Biochemist: The target is a bacterial inositol-1-monophosphatase: MGGALLSEVLEFAEDLARRAGVLIAQARADRALDLSYKEGTELLTSADLQADQLIRSEIEKTFPDHYILSEESSPHLTDSAQLRGPLWVIDPIDGTVNYAYNQQQVAVSIAFAEGGQVQVGVVHCPFVGETFTARRDAGAWLNDHAIRTSECSELSRALIGTGFPYAAEGRVALVDRLRRVLGHCRDIRRVGSAAIDLCWVAMGRLDGFYEALKPWDLAAAALIAREAGARVGHLQPVEGELPEELYGRDLVAAAPGIYEQLVALLR

The starting design is a 74-residue minibinder: GAEREREERRREMQAKLTPEQKELVAQHSINQLRLQYGPDVTDKQIDKQLRYARDFLNPEEREALRKRARKLRE

In silico complex, binder last:
């Protein structure tokens, strides 16, 4: 897909993310949220479903032959051909607990991938007026300003983001990693939205980040971080049918100057 | 056509919102412009933000919101 076509895809994705932002902001302020749970204890709101439907319906109307990987409506897409075809990867509300608790760190995440590579990413944070965007090979932006990752080169001075998804690994490994990070960096941050964490690495608000993630948590934001000059990788070899750029079981992202130090610490 | 159908759906959604819900959309739009641009906001930036609210606010309501948004410059 050429540069001019990708700019149109980016404009479409940004328009959708911002429209979904209006929807979820109005829904929360209206206090019309219906709470429920999916897959055990994971929180779900009526706004998640409404935003998913808005985004999905516009994609299906505009690109009827494209595939959609969505936290709320198609979270189990495992067909290798579909995962490597024209694919939209969406999280209508990243940070649903933050959203339900009336906190600001909430994002709408929309990515477009083709051939297993993410081509366009948008992360829109409606409660703070921040929209992160990237096209492959065209750099990363916050609103109208180009962004670059941190020049931090000493892990001991680095600010590191993380989250605590207990389903992916044993609790001992999570505790051990946290202990090692706290013992060797400036401090940690626990924002509550992985998409925001990755975008903060992209602009130097964080120097590094690690978490076990699903594709919709990372697809857009990891592209934004890569395009801003961050290193993005994995602690173990990528396994299974997920393309590498959608694989998040042991994701690490960081400023280039500390990436290898952080990976060594987390192994 | 497809454009006429989208306009009809917008009108249906706009008609379903209470005045309180419409005010929440308007306030969110003002907050977005304030956070992103502050007093340096341009008419083009205002018009772009109003476009994102078109599913919820009719043209008269968006024009009133435009006037409110221009006050950010004061």
């Amino acid at each position: 897909m050429g540069g001019a076509l990708l700019s149109e895809v980016l404009e479409f994705a940004e328009d959708l993310a911002r429209r979904a932002g209006v929807l979820i902001a109005q829904a929360r302020a209206d206090r019309a949220l219906d709470l429920s749970y999916k897959e055990g204890t994971e929180l779900l709101t009526s706004a998640d479903l409404q935003a998913d439907q808005l985004i999905r319906s516009e994609i299906e109307k505009t690109f009827p032959d494209h595939y959609i990987l969505s936290e709320e409506s198609s979270p189990h897409l495992t067909d290798s051909a579909q995962l490597r075809g024209p694919l939209w990867v969406i999280d209508p509300i990243d940070g649903t607990v933050n959203y339900a608790y009336n906190q600001q760190q909430v994002a709408v995440s929309i990515a477009f991938a083709e051939g297993g590579q993410v081509q366009v990413g948008v992360v829109h944070c409606p409660f703070v007026g921040e929209t992160f965007t990237a096209r492959r090979d065209a750099g990363a932006w916050l609103n109208d300003h180009a962004i670059r990752t941190s020049e931090c080169s000493e892990l001991s001075r680095a600010l590191i983001g993380t989250g605590f998804p207990y389903a992916a690994e044993g609790r001992v490994a999570l505790v051990d990693r946290l202990r090692r990070v706290l013992g060797h960096c400036r401090d940690i941050r626990r924002v509550g939205s992985a998409a925001i964490d990755l975008c903060w690495v992209a602009m130097g608000r964080l120097d590094g980040f690690y978490e076990a993630l699903k594709p919709w948590d990372l697809a857009a934001a990891a592209l934004i971080a890569r395009e801003a000059g961050a290193r993005v990788g994995h602690l173990q070899p990528v396994e299974g049918e997920l393309p590498e750029e959608l694989y998040g079981r042991d994701l690490v992202a960081a400023a280039p100057g500390i990436y290898e130090q952080l990976v060594a610490l987390l192994r | 056509g497809a454009e006429r159908e989208r306009e009809e759906r917008r009108r249906e959604m706009q008609a379903k919102l209470t005045p309180e819900q419409k005010e929440l959309v308007a306030q969110h739009s003002i907050n977005q412009l304030r956070l992103q641009y502050g007093p340096d906001v341009t008419d083009k930036q205002i018009d772009k933000q109003l476009r994102y609210a078109r599913d919820f606010l009719n043209p008269e309501e968006r024009e009133a919101l435009r006037k409110r948004a221009r006050k950010l410059r004061e």

Where do they meet?

Structural biologist: Mostly along the target helix running through Asp15, Arg19, Val22 and Asp30, with a second helix around Lys61 and a stretch from Pro126 to Gly129. All three binder helices face this site. Every structure and binding effect here is a computational prediction, with nothing measured. Each variant mutates the binder and is compared with the reference, the best design so far.

Biochemist: I'm curious whether Leu35Arg leaves the target bound more firmly than the starting design does.

Structural biologist: No, less firmly, by prediction. Leu35, in the binder's second helix, rests against the target's Val128 and Gly129. A charged side chain probably suits that nonpolar patch poorly, though the variant has no reliable pose to confirm it.

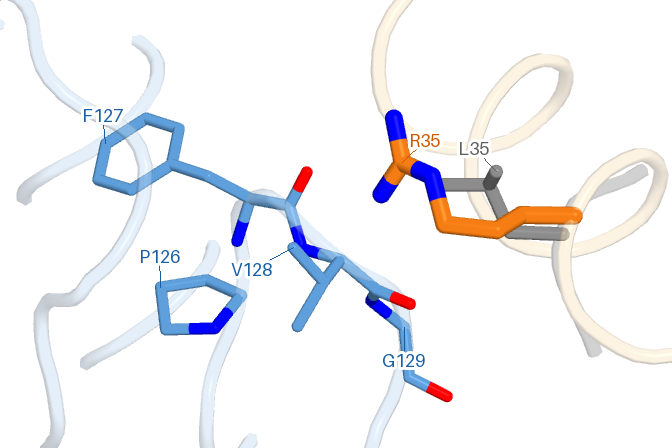
Leu35Arg overlaid on the reference pose near target Pro126 to Gly129, with the old side chain gray, the new one orange and target residues blue. In every panel, a dashed line is a polar contact in that particular model; the text counts only contacts that most of the models share.

Biochemist: Is Arg6Asn likely to gain or lose affinity?

Structural biologist: It is expected to lose affinity. Arg6, in the first helix, lies near the target's Lys61, so removing a positive charge might seem helpful. But the variant's placement is uncertain, and that starting contact doesn't explain the loss.

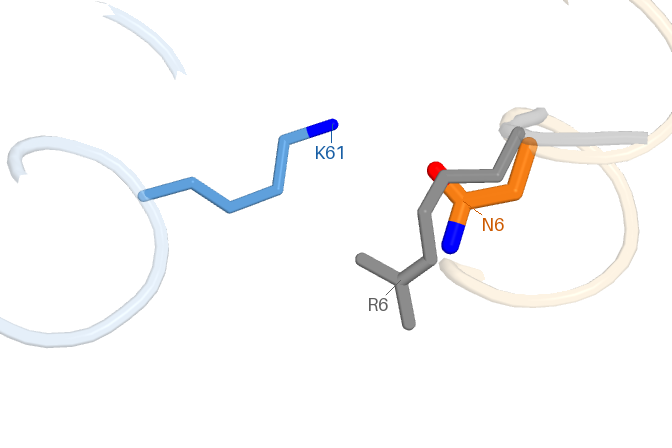
Arg6Asn overlaid on the reference pose near target Lys61.

Biochemist: Does the Gln21Asn variant hold the target more tightly?

Structural biologist: Yes, far more tightly in the model, and it becomes the reference. Gln21, in the second helix, hydrogen-bonds to the target's Asp30 and presses against it. Asparagine, one methylene shorter, keeps just the hydrogen bond. Elsewhere, binder Arg6 gains a hydrogen bond to target Thr62, while binder Gln36 leaves target Gly129. The shorter amide may let the whole binder seat better.

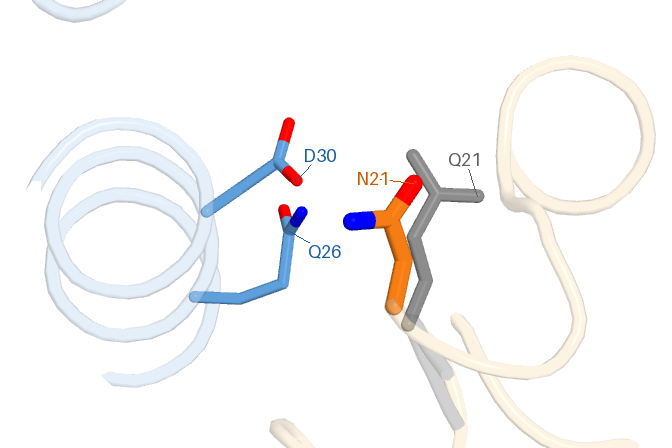
Gln21Asn beside target Gln26 and Asp30.

Biochemist: Is the interaction likely to be reinforced by Leu17Met?

Structural biologist: No, it is predicted to be badly undermined. Leu17, in the loop before the second helix, only grazes the target's Gln26, and the methionine variant finds no dependable pose. So small a contact can't explain the drop; perhaps the branched leucine supports the binder's own shape.

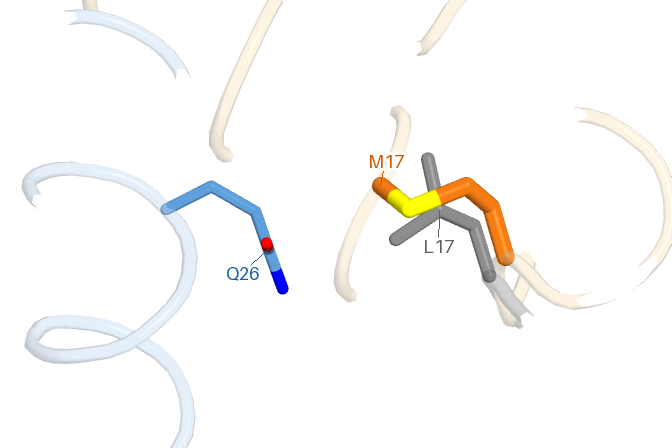
Leu17Met overlaid on the reference pose near target Gln26.

Biochemist: Is Glu20Lys worth pursuing for binding?

Structural biologist: Yes, it is predicted to bind better, and it joins Asn21 in the reference. Glu20, early in the second helix, makes no lasting contact with the target. Lysine forms a salt bridge with the target's Asp30, so the gain plausibly comes from putting a positive charge in place of a negative one near that carboxylate.

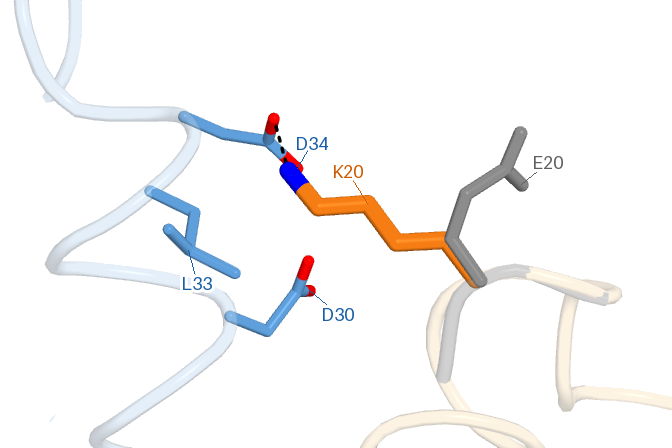
Glu20Lys with target Asp30, Leu33 and Asp34.

Biochemist: Does Glu5Trp leave the target bound more firmly than the reference does?

Structural biologist: Yes, more firmly in the prediction, so Trp5 is carried forward too. Glu5, in the first helix, hardly reaches the target's Lys61. Tryptophan lies against both Lys61 and Ser57, and its broad ring probably benefits from covering the lysine's hydrocarbon stem. An unfavorable approach between binder Arg10 and target Arg19 also disappears.

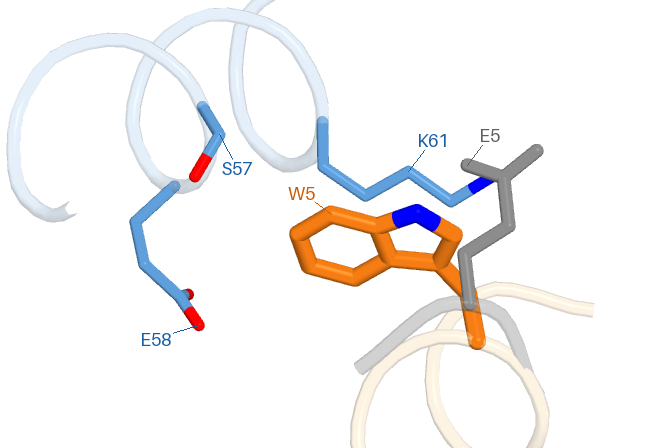
Glu5Trp with target Ser57, Glu58 and Lys61.

Biochemist: How would you assess Met13Phe: affinity gained or lost?

Structural biologist: Lost, and the predicted loss is large. Met13, in the first helix, just brushes the target's Leu23. With phenylalanine the binder can't be placed with confidence. A rigid ring may not fit where a flexible chain does, but the contacts don't settle it.

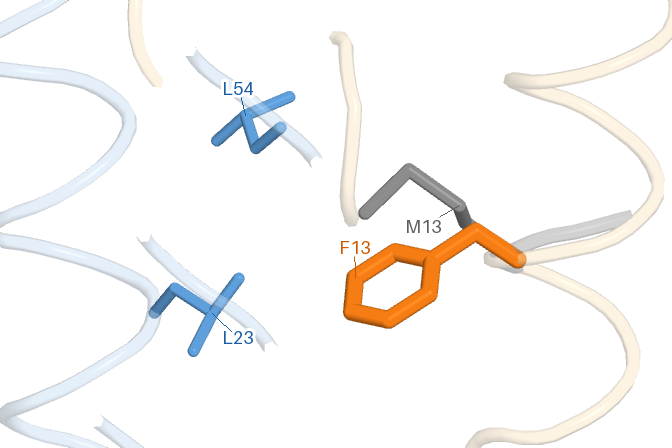
Met13Phe overlaid on the reference pose near target Leu23 and Leu54.

Biochemist: Does Asp55Ile tighten the grip?

Structural biologist: Seemingly not; the modelled grip loosens sharply. Asp55, in the loop after the third helix, forms a salt bridge with the target's Arg19. Isoleucine can't pair with that charge, which is a likely cause, though the variant yields no trustworthy pose.

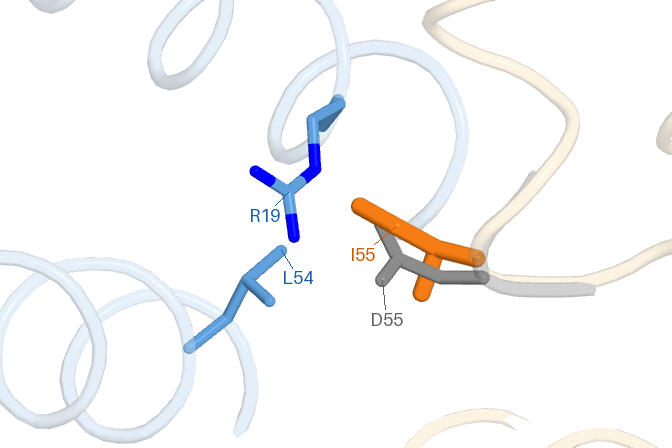
Asp55Ile overlaid on the reference pose near target Arg19 and Leu54.

Biochemist: Would Leu24Met reinforce the interaction?

Structural biologist: No, the prediction leaves it about as it is, and Leu24 stays. From the second helix, leucine touches the target's Gln26, Ala29 and Asp30. Methionine keeps the first two, while the salt bridge from binder Lys20 to target Asp30 drops out. Either nonpolar chain apparently serves, and that bridge may not be indispensable.

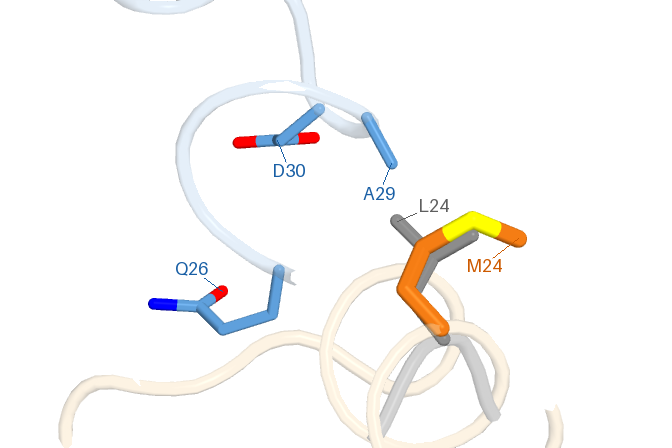
Leu24Met with target Gln26, Ala29 and Asp30.

Biochemist: Is Arg54Asn worth pursuing?

Structural biologist: No, it is expected to bind worse. Arg54, in the third helix, forms a salt bridge with the target's Asp15 and lies along the target's Arg19, despite their matching charges. Asparagine holds neither contact, although binder Tyr52 now touches Arg19. The long, charged side chain seems to earn more than the repulsion costs.

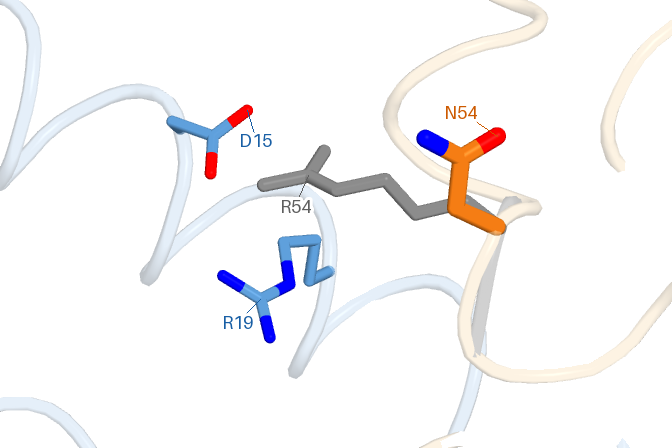
Arg54Asn with target Asp15 and Arg19.

Biochemist: I wonder whether the target is bound more firmly with Tyr52Asp.

Structural biologist: No, less firmly, as computed. Tyr52, in the third helix, leans on the target's Asp15 and Arg18. Aspartate still touches Arg18 and forms a salt bridge with it, but puts a negative charge near Asp15. Binder Lys48 also comes up against the like-charged Arg18, and binder Gln32 gains a hydrogen bond to the backbone of target Gly129. The new bonds apparently don't make up for losing the ring.

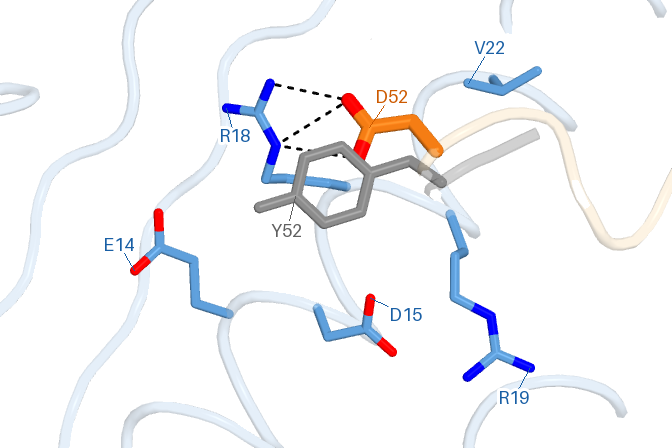
Tyr52Asp with target Asp15, Arg18 and their neighbors.

Biochemist: Is Asn21Gln likely to gain or lose affinity?

Structural biologist: It is predicted to lose a great deal. This restores the original glutamine, now alongside Lys20 and Trp5. Asn21 hydrogen-bonds to the target's Asp30, whereas the glutamine variant has no settled pose. Both carry an amide, so the comparison in both directions suggests that length matters here.

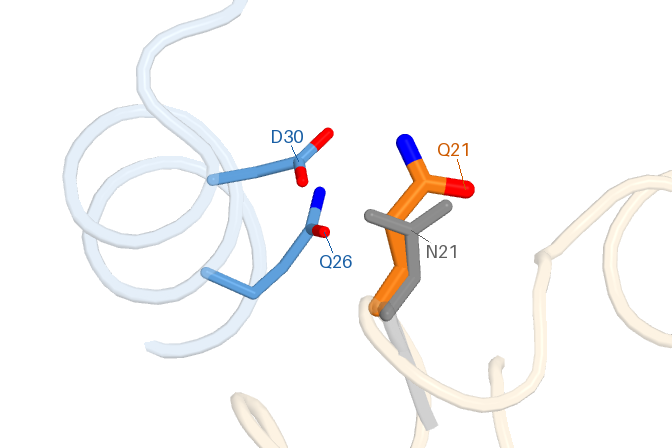
Asn21Gln overlaid on the reference pose near target Gln26 and Asp30.

Biochemist: Does Tyr52Ser hold on more tightly?

Structural biologist: Seemingly not; its predicted hold weakens. Serine keeps tyrosine's contact with the target's Arg18 but loses Asp15. Binder Lys48 again sits against Arg18, this time also forming a salt bridge with target Glu14. Since neutral serine falls short as aspartate does, the shared problem is probably the missing ring, more than charge repulsion.

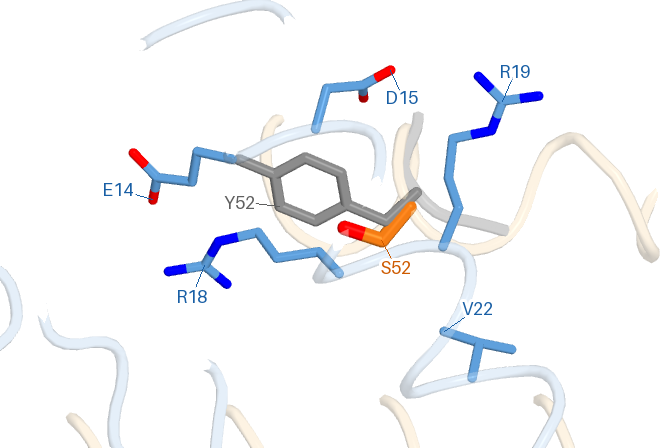
Tyr52Ser with target Glu14, Asp15, Arg18 and their neighbors.

Biochemist: Is the interaction likely to be reinforced by Arg54Trp?

Structural biologist: No, it is severely undermined in the model. Tryptophan keeps neither arginine's salt bridge with target Asp15 nor its contact with target Arg19, and finds no stable partner. Binder Arg51 pairs with Asp15 instead, without rescuing the variant. Taken with asparagine, this suggests the position needs charge and flexible reach, which bulk can't replace.

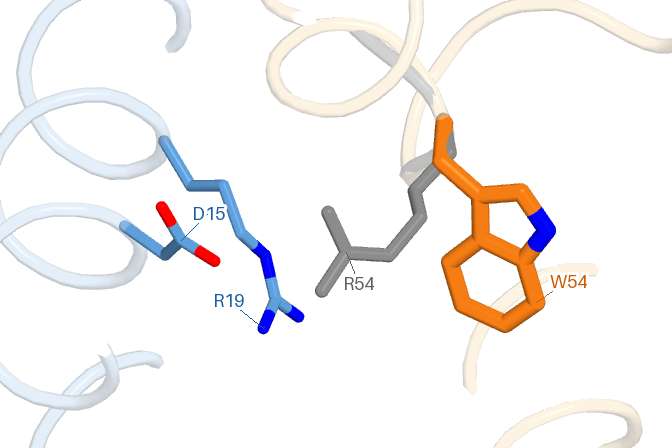
Arg54Trp with target Asp15 and Arg19.

Biochemist: Which design comes out best overall?

Structural biologist: Glu5Trp+Glu20Lys+Gln21Asn, which has a confidently modelled interface and is predicted to bind far better than the start. Its sequence is: GAERWREERRREMQAKLTPKNKELVAQHSINQLRLQYGPDVTDKQIDKQLRYARDFLNPEEREALRKRARKLRE

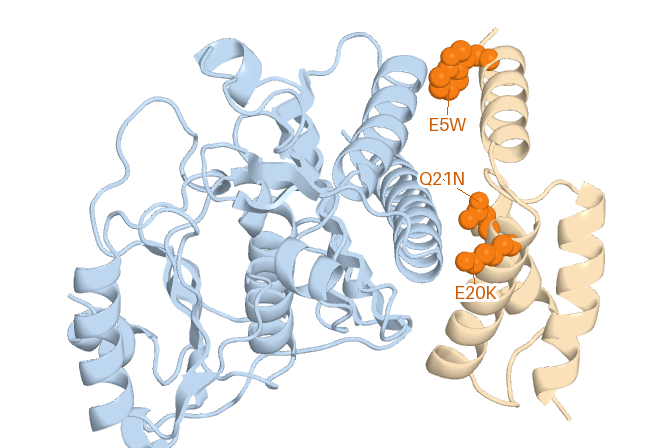
The whole final complex, with the target pale blue, the binder pale orange and the side chains that differ from the start as orange spheres.

Biochemist: So what does this target want from a binder?

Structural biologist: Around the target's Asp30, the predictions favor a short amide at binder position 21, the largest gain, with lysine at 20 and leucine or methionine at 24. At the target's Ser57 and Lys61 they favor a broad ring, binder Trp5. Beside it, binder Arg6 ends up paired with target Glu58 and hydrogen-bonded to Thr62.

The target's Asp15, Arg18 and Arg19 appear best met by binder Arg54 and Asp55 for charge and Tyr52 for surface, while target Val128 and Gly129 suit the binder's nonpolar Leu35. Binder Val25, His28 and Phe56 cover target Val22, and binder Gln32 bonds to the backbone of target Pro126, though none of those four is varied here.

The predictions argue against lengthening binder residue 21, putting arginine at 35, shrinking 52, or removing the charges at 6, 54 and 55, even where a like charge lies nearby. They also favor leaving binder Met13 and Leu17 alone: both scarcely touch the target, yet the substitution tried at each carries a large predicted cost.